# Side-chain swaps in a minibinder against a bacterial glutaredoxin

An arginine in a loop of glutaredoxin from Sanguibacter gelidistatuariae marked the site studied here, offering both a charged tip for polar partners and a long stem to pack against. Around it lay two histidines, a proline and methionine patch, a strand bearing a tyrosine, and a helix rich in basic residues.

Target sequence: MVGTSAQTNRGDHVTTPTAPALTVTVVTANACHHCHDAIDVLMKNALSYQIDVREVPSSCAEGRELIATHRPPMSPLVLINGEYFSSGRLPRKKLRDYLNAHATPVVVDSDLTPQAARHHG

Starting binder, 77 residues: SPETERFRYIVDEILNKMEDKGINVDDELDELYEALIRDPKDKKLGRKFKEQLKKDSKKEIKYFKKEYEEFMRLMNQ

In silico complex, binder last:
């Protein structure tokens, strides 16, 4: 008699934390030295923190609205969850402190439990 | 104003030159940068930025001092 192999692969709909990722909006412009730098820094931090980086050209409707609202003196304008964060060069310490305080760390499921041949060989 | 935009560009170029040389821009300089680009005519911020820049890079301080004095002269015309 073979034991029933029950595979419960249902997602339990458990209340999960709402908004586990911070949305970082980078409003870019042409010939923007710090735009590439900001993206590079943010993408590196995305390896450790749950952040969702989106680029918005200053020439599109959303970008124009954001520029009009926040009036950044230089590009890029960086917003986190819709709130002003920085303009021009992205400040590394300010970002690090903010992510440490507000971002959910990326949880890598590195469950490397060996596939034991627990089935008897 | 074109003078203000040119000055912001010069401050940005200074930070770029520091990065090209592998000199880290510390948090204090980053904070002063952000304040200065918002209010370039503020003499107190200009002096604070200059003082912090001197700690971080002697070569860039000479360049900043020259350009900052010219900027302030133009703003006082």
């Amino acid at each position: 008699m073979v034991g029933t192999s029950a595979q419960t692969n249902r997602g339990d709909h458990v209340t999960t934390p709402t908004a586990p990722a911070l949305t970082v909006t980078v409003v870019t412009a042409n010939a923007c030295h710090h735009c590439h730098d900001a993206i590079d820094v943010l993408m590196k931090n995305a390896l450790s923190y749950q952040i969702d980086v989106r680029e918005v050209p200053s020439s599109c409707a959303e970008g124009r609205e954001l520029i009009a609202t926040h009036r950044p003196p230089m590009s890029p304008l960086v917003l986190i969850n819709g709130e002003y964060f920085s303009s021009g060069r992205l400040p590394r310490k300010k970002l690090r402190d903010y992510l440490n305080a507000h971002a959910t760390p990326v949880v890598v499921d590195s469950d490397l439990t060996p596939q034991a041949a627990r089935h008897h060989g | 104003s074109p003078e203000t935009e040119r000055f912001r560009y010069i401050v940005d170029e200074i930070l770029n030159k520091m990065e090209d040389k592998g000199i880290n821009v510390d948090d204090e300089l980053d904070e002063l940068y952000e304040a200065l680009i918002r209010d370039p005519k503020d003499k107190k911020l200009g002096r604070k930025f200059k003082e912090q820049l001197k700690k971080d890079s002697k070569k860039e301080i000479k360049y900043f001092k020259k350009e900052y004095e010219e900027f302030m002269r133009l703003m006082n015309q």

Structures and outcomes alike came from computation, with nothing measured in a laboratory.

In the starting model, binder residues L15, E19, V25, D30 and Y33 surrounded that arginine, target R89. The binder's first helix also reached target H34 and M74, and its second reached target P73, M74, Y84 and P91. Each trial was made from and compared with the working design, the best one up to that point.

## Trial 1: D30I

The swap D30I, in the binder's second helix, was predicted to diminish binding. The aspartate had formed a salt bridge with target R89 and rested against target P91. The variant could not be placed reliably, so its contacts were unknown. A branched hydrocarbon probably suited the arginine's tip less well than a polar group did. D30 stayed.

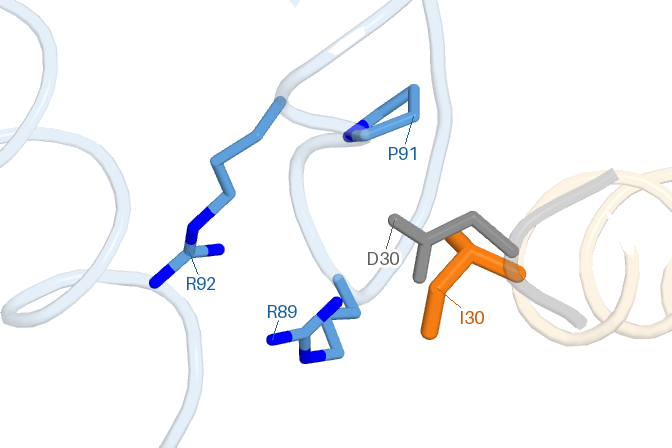
D30I laid onto the earlier design's pose near target R89, P91 and R92, with the old side chain gray, the new one orange and target residues blue. Each close-up shows one of several predicted models, with close polar atoms joined by dashes; a bond that most other predictions lack is treated as absent in the text.

## Trial 2: D12E

D12E, in the first helix, left predicted affinity about level and was not kept. Both acids hydrogen bonded to target H34 and lay against it, although glutamate lacked the aspartate's contact with target M74. The position apparently tolerated an extra methylene without profiting from it.

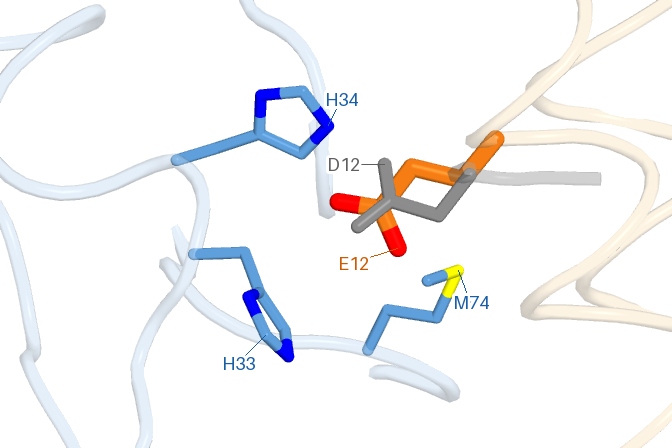
D12E beside target H33, H34 and M74.

## Trial 3: E19K and Y33F

Together, E19K in the first helix and Y33F in the second came out behind in the prediction and were discarded. Binder E19 had formed a salt bridge with target R89, while Y33 had leaned on that arginine and hydrogen bonded to its backbone. Lysine reversed the charge, and phenylalanine removed the hydroxyl. Either could have mattered, but no dependable pose emerged and neither swap was tested alone.

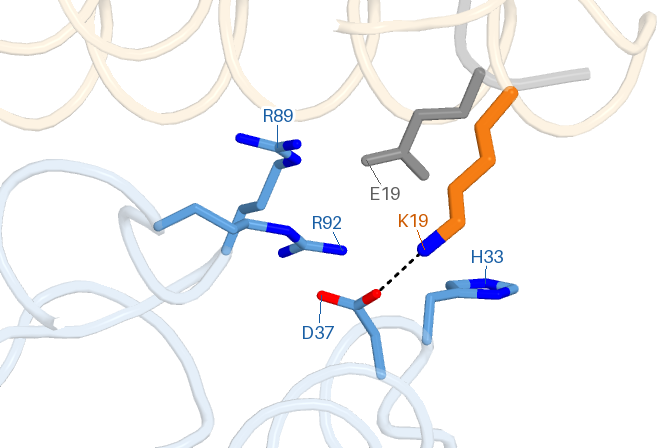
E19K with target H33, D37, R89 and R92.

## Trial 4: D12E and R38L

Pairing D12E with the second-helix swap R38L made little difference to predicted binding. E12 preserved the contacts with target H34 and M74. Leucine still touched target P73 but could not replace the arginine's hydrogen bond to target Y84. Elsewhere, binder I37 left P73, and binder E34 traded its bond to Y84 for a salt bridge with target K94. Gains and losses may have balanced, and neither swap was retained.

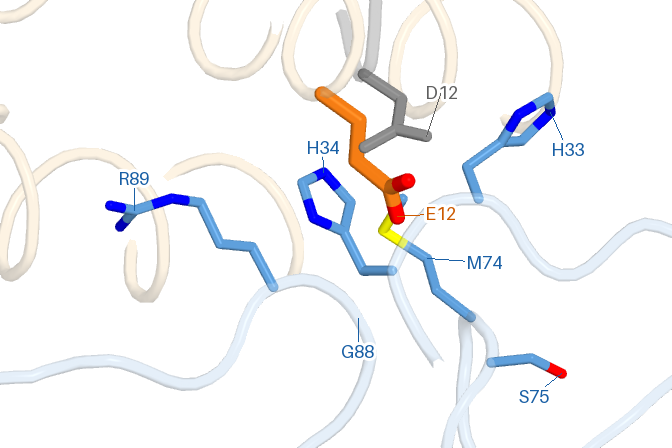
D12E among target H33, H34, M74, S75, G88 and R89.

## Trial 5: T4I and N24D

With T4I in the first helix and N24D in the following loop, predicted affinity rose. Neither original residue had held a steady contact with the target, and I4 made none either. D24, however, settled against target K93 and formed a salt bridge with target R96. An acid facing this basic helix was the likelier explanation, though the trial did not isolate it. Both swaps entered the working design.

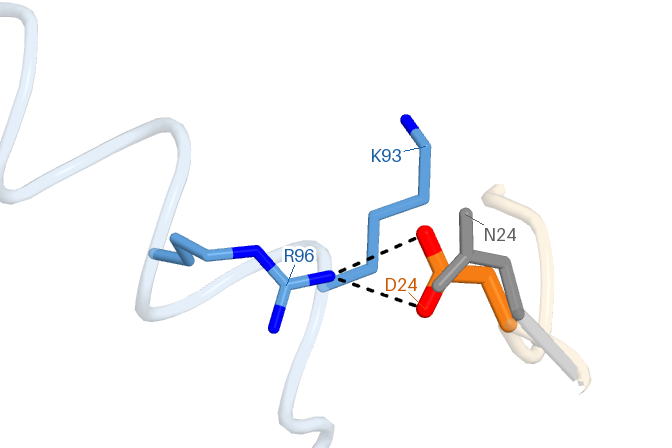
N24D near target K93 and R96, with the old binder laid onto the new pose.

## Trial 6: L15V and E34I

L15V in the first helix, combined with E34I in the second, was strongly disfavored by the calculation. L15 had lain against target R89, and E34 had both touched and hydrogen bonded to target Y84. The variant had no trustworthy placement. Valine's shorter reach, isoleucine's lack of a polar group, or the strain of beta-branched residues in helices could each have contributed. Both swaps were dropped.

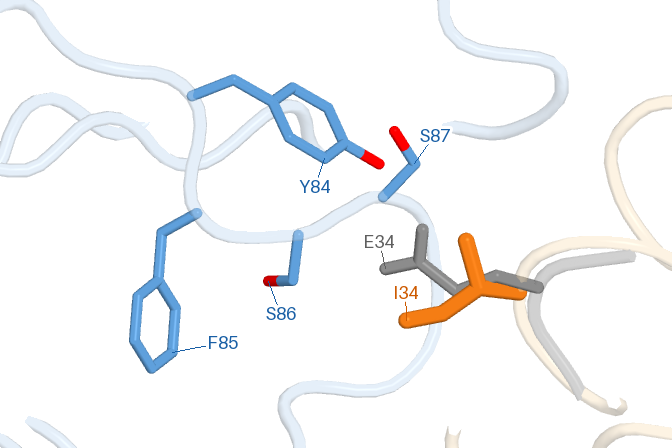
E34I laid onto the earlier design's pose beside target Y84, F85, S86 and S87.

## Trial 7: E34K

The E34K variant was predicted to bind more weakly and was set aside. Lysine gave up the glutamate's contacts with target Y84 and met target M74 in a shifted pose. Binder R8 lost M74, and binder I37 lost target P73. A new hydrogen bond from binder D12 to target H33, and separation of binder D27 from the like-charged target D97, evidently did not compensate. Glutamate's bond to the tyrosine may have helped orient the helix.

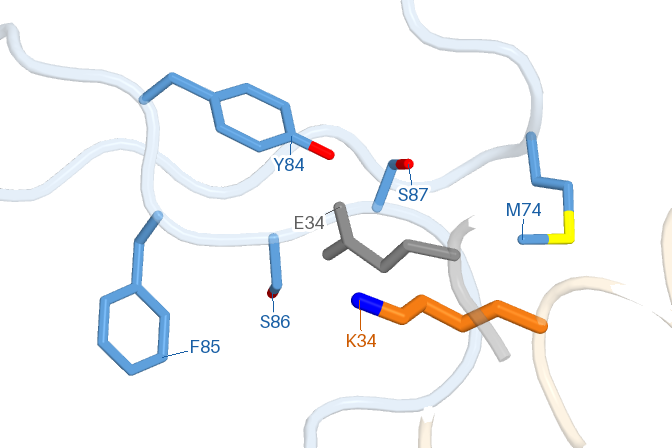
E34K with target M74, Y84, F85, S86 and S87.

## Trial 8: L15M

After the swap L15M, predicted affinity fell. Methionine lay against target R89 as leucine had, and the only loss was the packing of binder E34 against target Y84. These contacts did not clearly explain the result, although leucine's more rigid shape may have supported the arginine better. L15 remained.

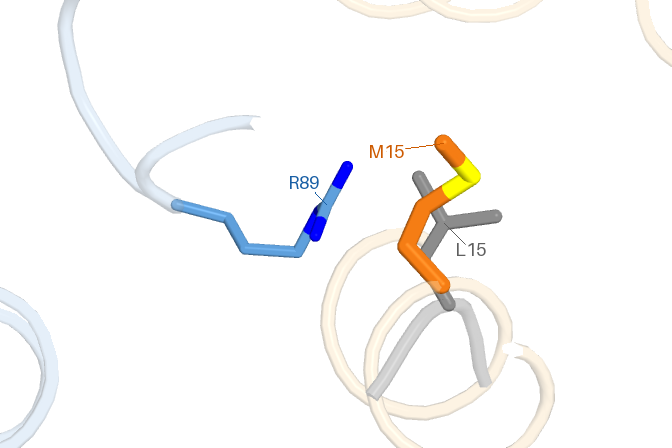
L15M next to target R89.

## Trial 9: D26T

The loop swap D26T was essentially neutral in the calculation. Aspartate had only grazed target K93, and threonine made no lasting contact, so there seemed to be little to lose in this pose. The working design kept D26.

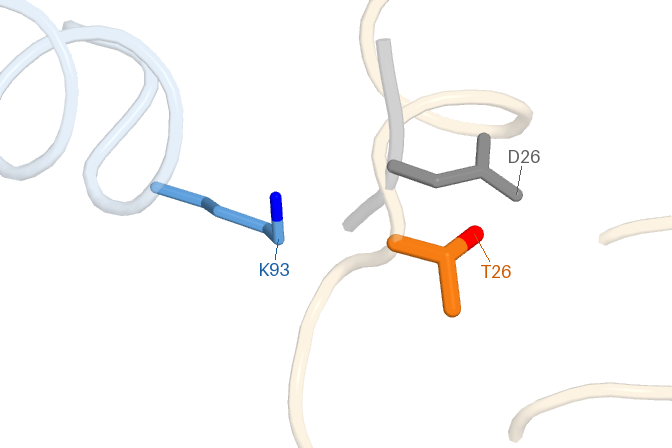
D26T near target K93.

## Trial 10: Y9F

Y9F, in the first helix, came out about even in the prediction and was not adopted. In the working design the tyrosine rested on target H33, whereas phenylalanine touched both H33 and H34. The hydroxyl therefore appeared dispensable, and the added histidine contact brought no evident benefit.

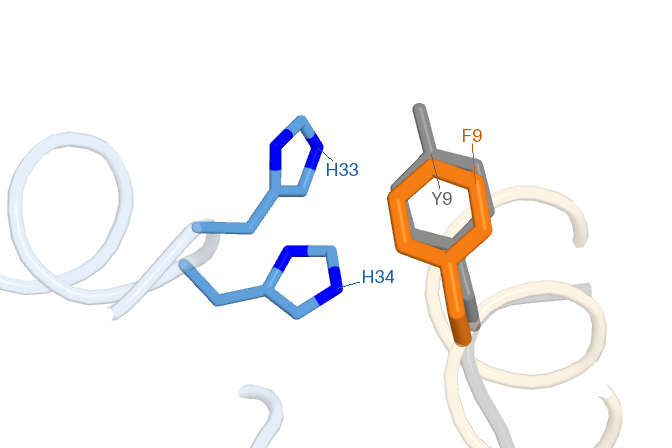
Y9F beside target H33 and H34.

## Trial 11: Y9Q and E19N

The first-helix pair Y9Q and E19N was predicted to diminish binding. Q9 maintained the contact with target H33. Binder E19 had by now formed salt bridges with both target R89 and R92 and packed against the latter, but the shorter, neutral asparagine offered only a hydrogen bond to R89. Binder E34 also lost its hold on target Y84. Removing an acid from between two arginines was a plausible cause, though Y9Q could not be excluded. Neither swap was kept.

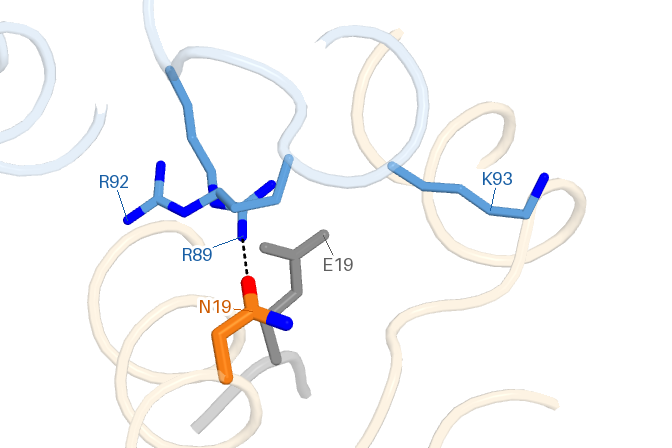
E19N with target R89, R92 and K93.

## Trial 12: E34D and I37L

Two conservative swaps in the second helix, E34D and I37L, were together disfavored by the calculation. Aspartate still hydrogen bonded to target Y84 but no longer packed against it. Leucine covered target P73 and M74, as isoleucine had. The shorter acid may have fitted the tyrosine less closely, or leucine's different branching may have mattered. The working design was unchanged.

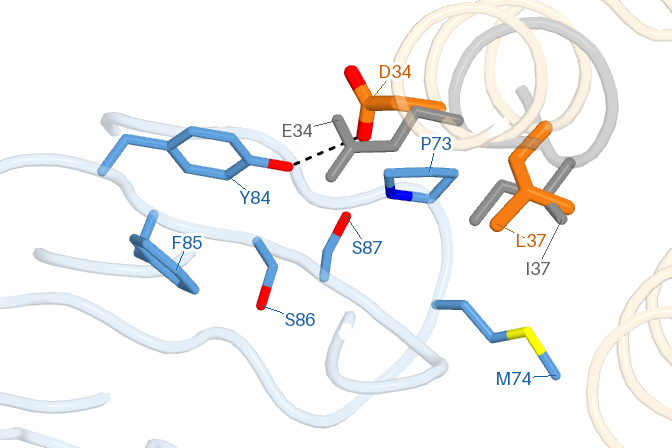
I37L and E34D with target P73, M74, Y84, F85, S86 and S87.

## Trial 13: D12P

D12P was predicted to boost binding greatly and was carried forward. Proline gave up the aspartate's hydrogen bond to target H34, stayed against that ring, and also reached target R89. The backbone of binder R8 now hydrogen bonded to H34, binder I4 met target M74, and binder I37 met target S87. Binder D30 lost its salt bridge with R89, which was evidently not essential.

Proline usually disturbs a helix, so its effect here was notable. A compact, nonpolar residue may have sat between the histidine and arginine more easily than either acid, which would be costly to strip of water.

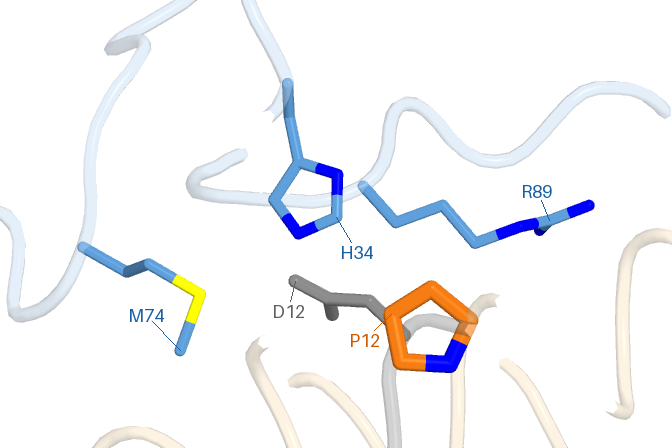
D12P among target H34, M74 and R89.

## Trial 14: E19Y and R38H

When E19Y and R38H were introduced together, predicted affinity fell sharply. Binder E19 had paired with target R89 and R92, while binder R38 had lain on target P73 and hydrogen bonded to target Y84. No reliable complex was obtained. Tyrosine removed a complementary charge and histidine lacked arginine's reach, so two separate parts of the interface may have suffered. Both swaps were rejected.

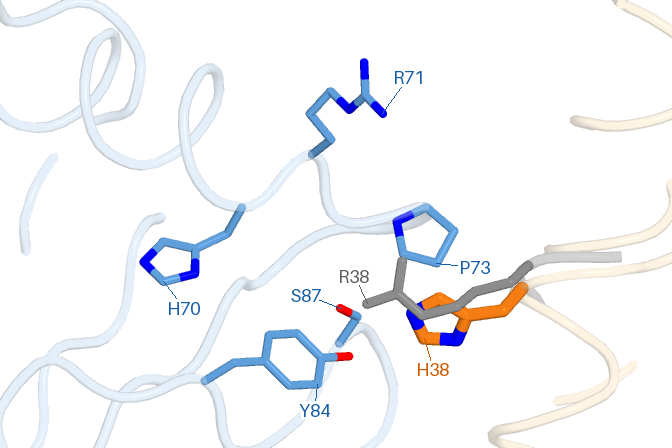
R38H with target H70, R71, P73, Y84 and S87.

## Trial 15: L15Y and Y33M

The combination of L15Y and Y33M came out far behind in the prediction and was not retained. Both original residues had flanked target R89, with Y33 also bonding to its backbone. The variant's position was too uncertain to assign contacts. Tyrosine may have crowded the space that leucine filled, while methionine supplied neither a ring nor a hydroxyl.

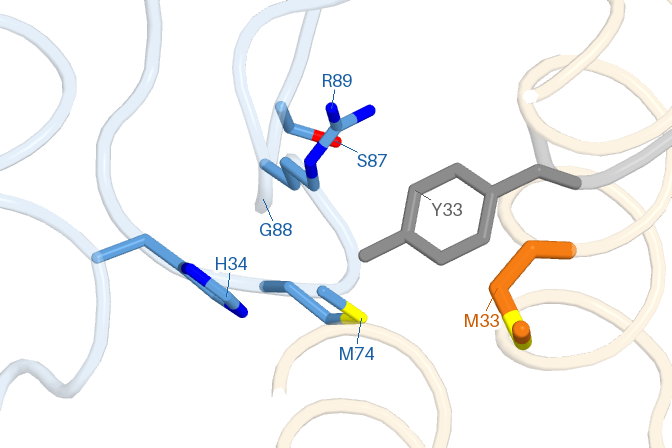
Y33M with target H34, M74, S87, G88 and R89.

## Trial 16: P12A and D30N

The variant carrying P12A and D30N was predicted to bind much more tightly, and both swaps were kept. Alanine retained proline's contact with target R89 but not with target H34. Binder Y9 moved from target H33 to H34, and binder E13 hydrogen bonded to H34 in place of the R8 backbone. Binder R8 gained target P73, while binder I4 left target M74.

D30 had been touching only target P91, and N30 added a hydrogen bond to R89. Alanine may have allowed a more regular helix while staying small, and the amide may have suited the arginine in this pose. Their contributions could not be separated.

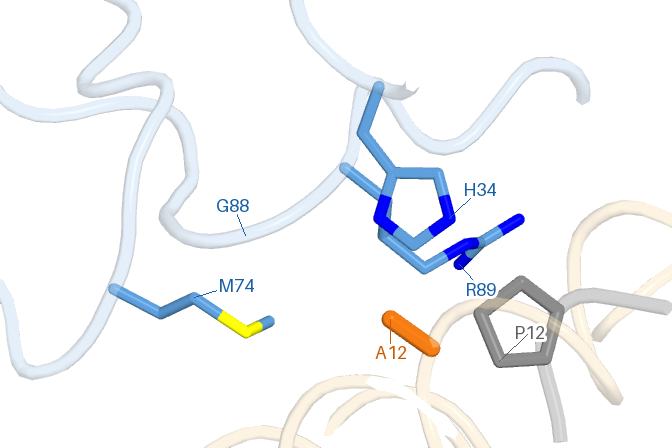
P12A beside target H34, M74, G88 and R89.

## The final design

The best design came from trial 16. It carried T4I, D12A, N24D and D30N relative to the start, and was predicted to bind far more tightly, with a confidently modelled interface.

Final sequence: SPEIERFRYIVAEILNKMEDKGIDVDDELNELYEALIRDPKDKKLGRKFKEQLKKDSKKEIKYFKKEYEEFMRLMNQ

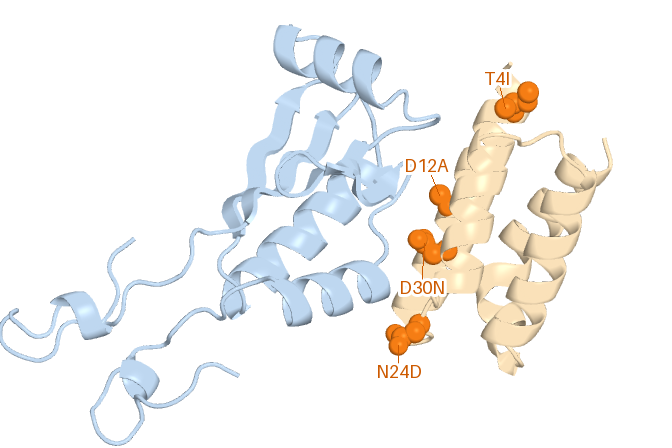
The whole final complex, with the target pale blue, the binder pale orange and side chains that differ from the start shown as orange spheres.

## What this target wants from a binder

The predictions favored enclosing target R89 with close packing and polar partners: leucine at binder position 15, tyrosine at 33, glutamate at 19 and a polar residue such as asparagine at 30. They also favored a small, nonpolar residue over an acid at 12, the clearest gain from a single swap. The preferences at 19 and 33, like that for asparagine at 30, rested on paired swaps.

Along the target's basic helix, the favored design placed binder D20, D26 and D24 opposite R92, K93 and R96, respectively. Binder E34, I37 and R38 covered the region around target Y84 and P73, where a full-length glutamate and hydrophobic packing appeared useful. Binder position 9 accepted either aromatic ring tried.

The calculation disfavored isoleucine at 30 and every variant that replaced binder L15, E19, Y33 or E34, even when the swaps looked conservative.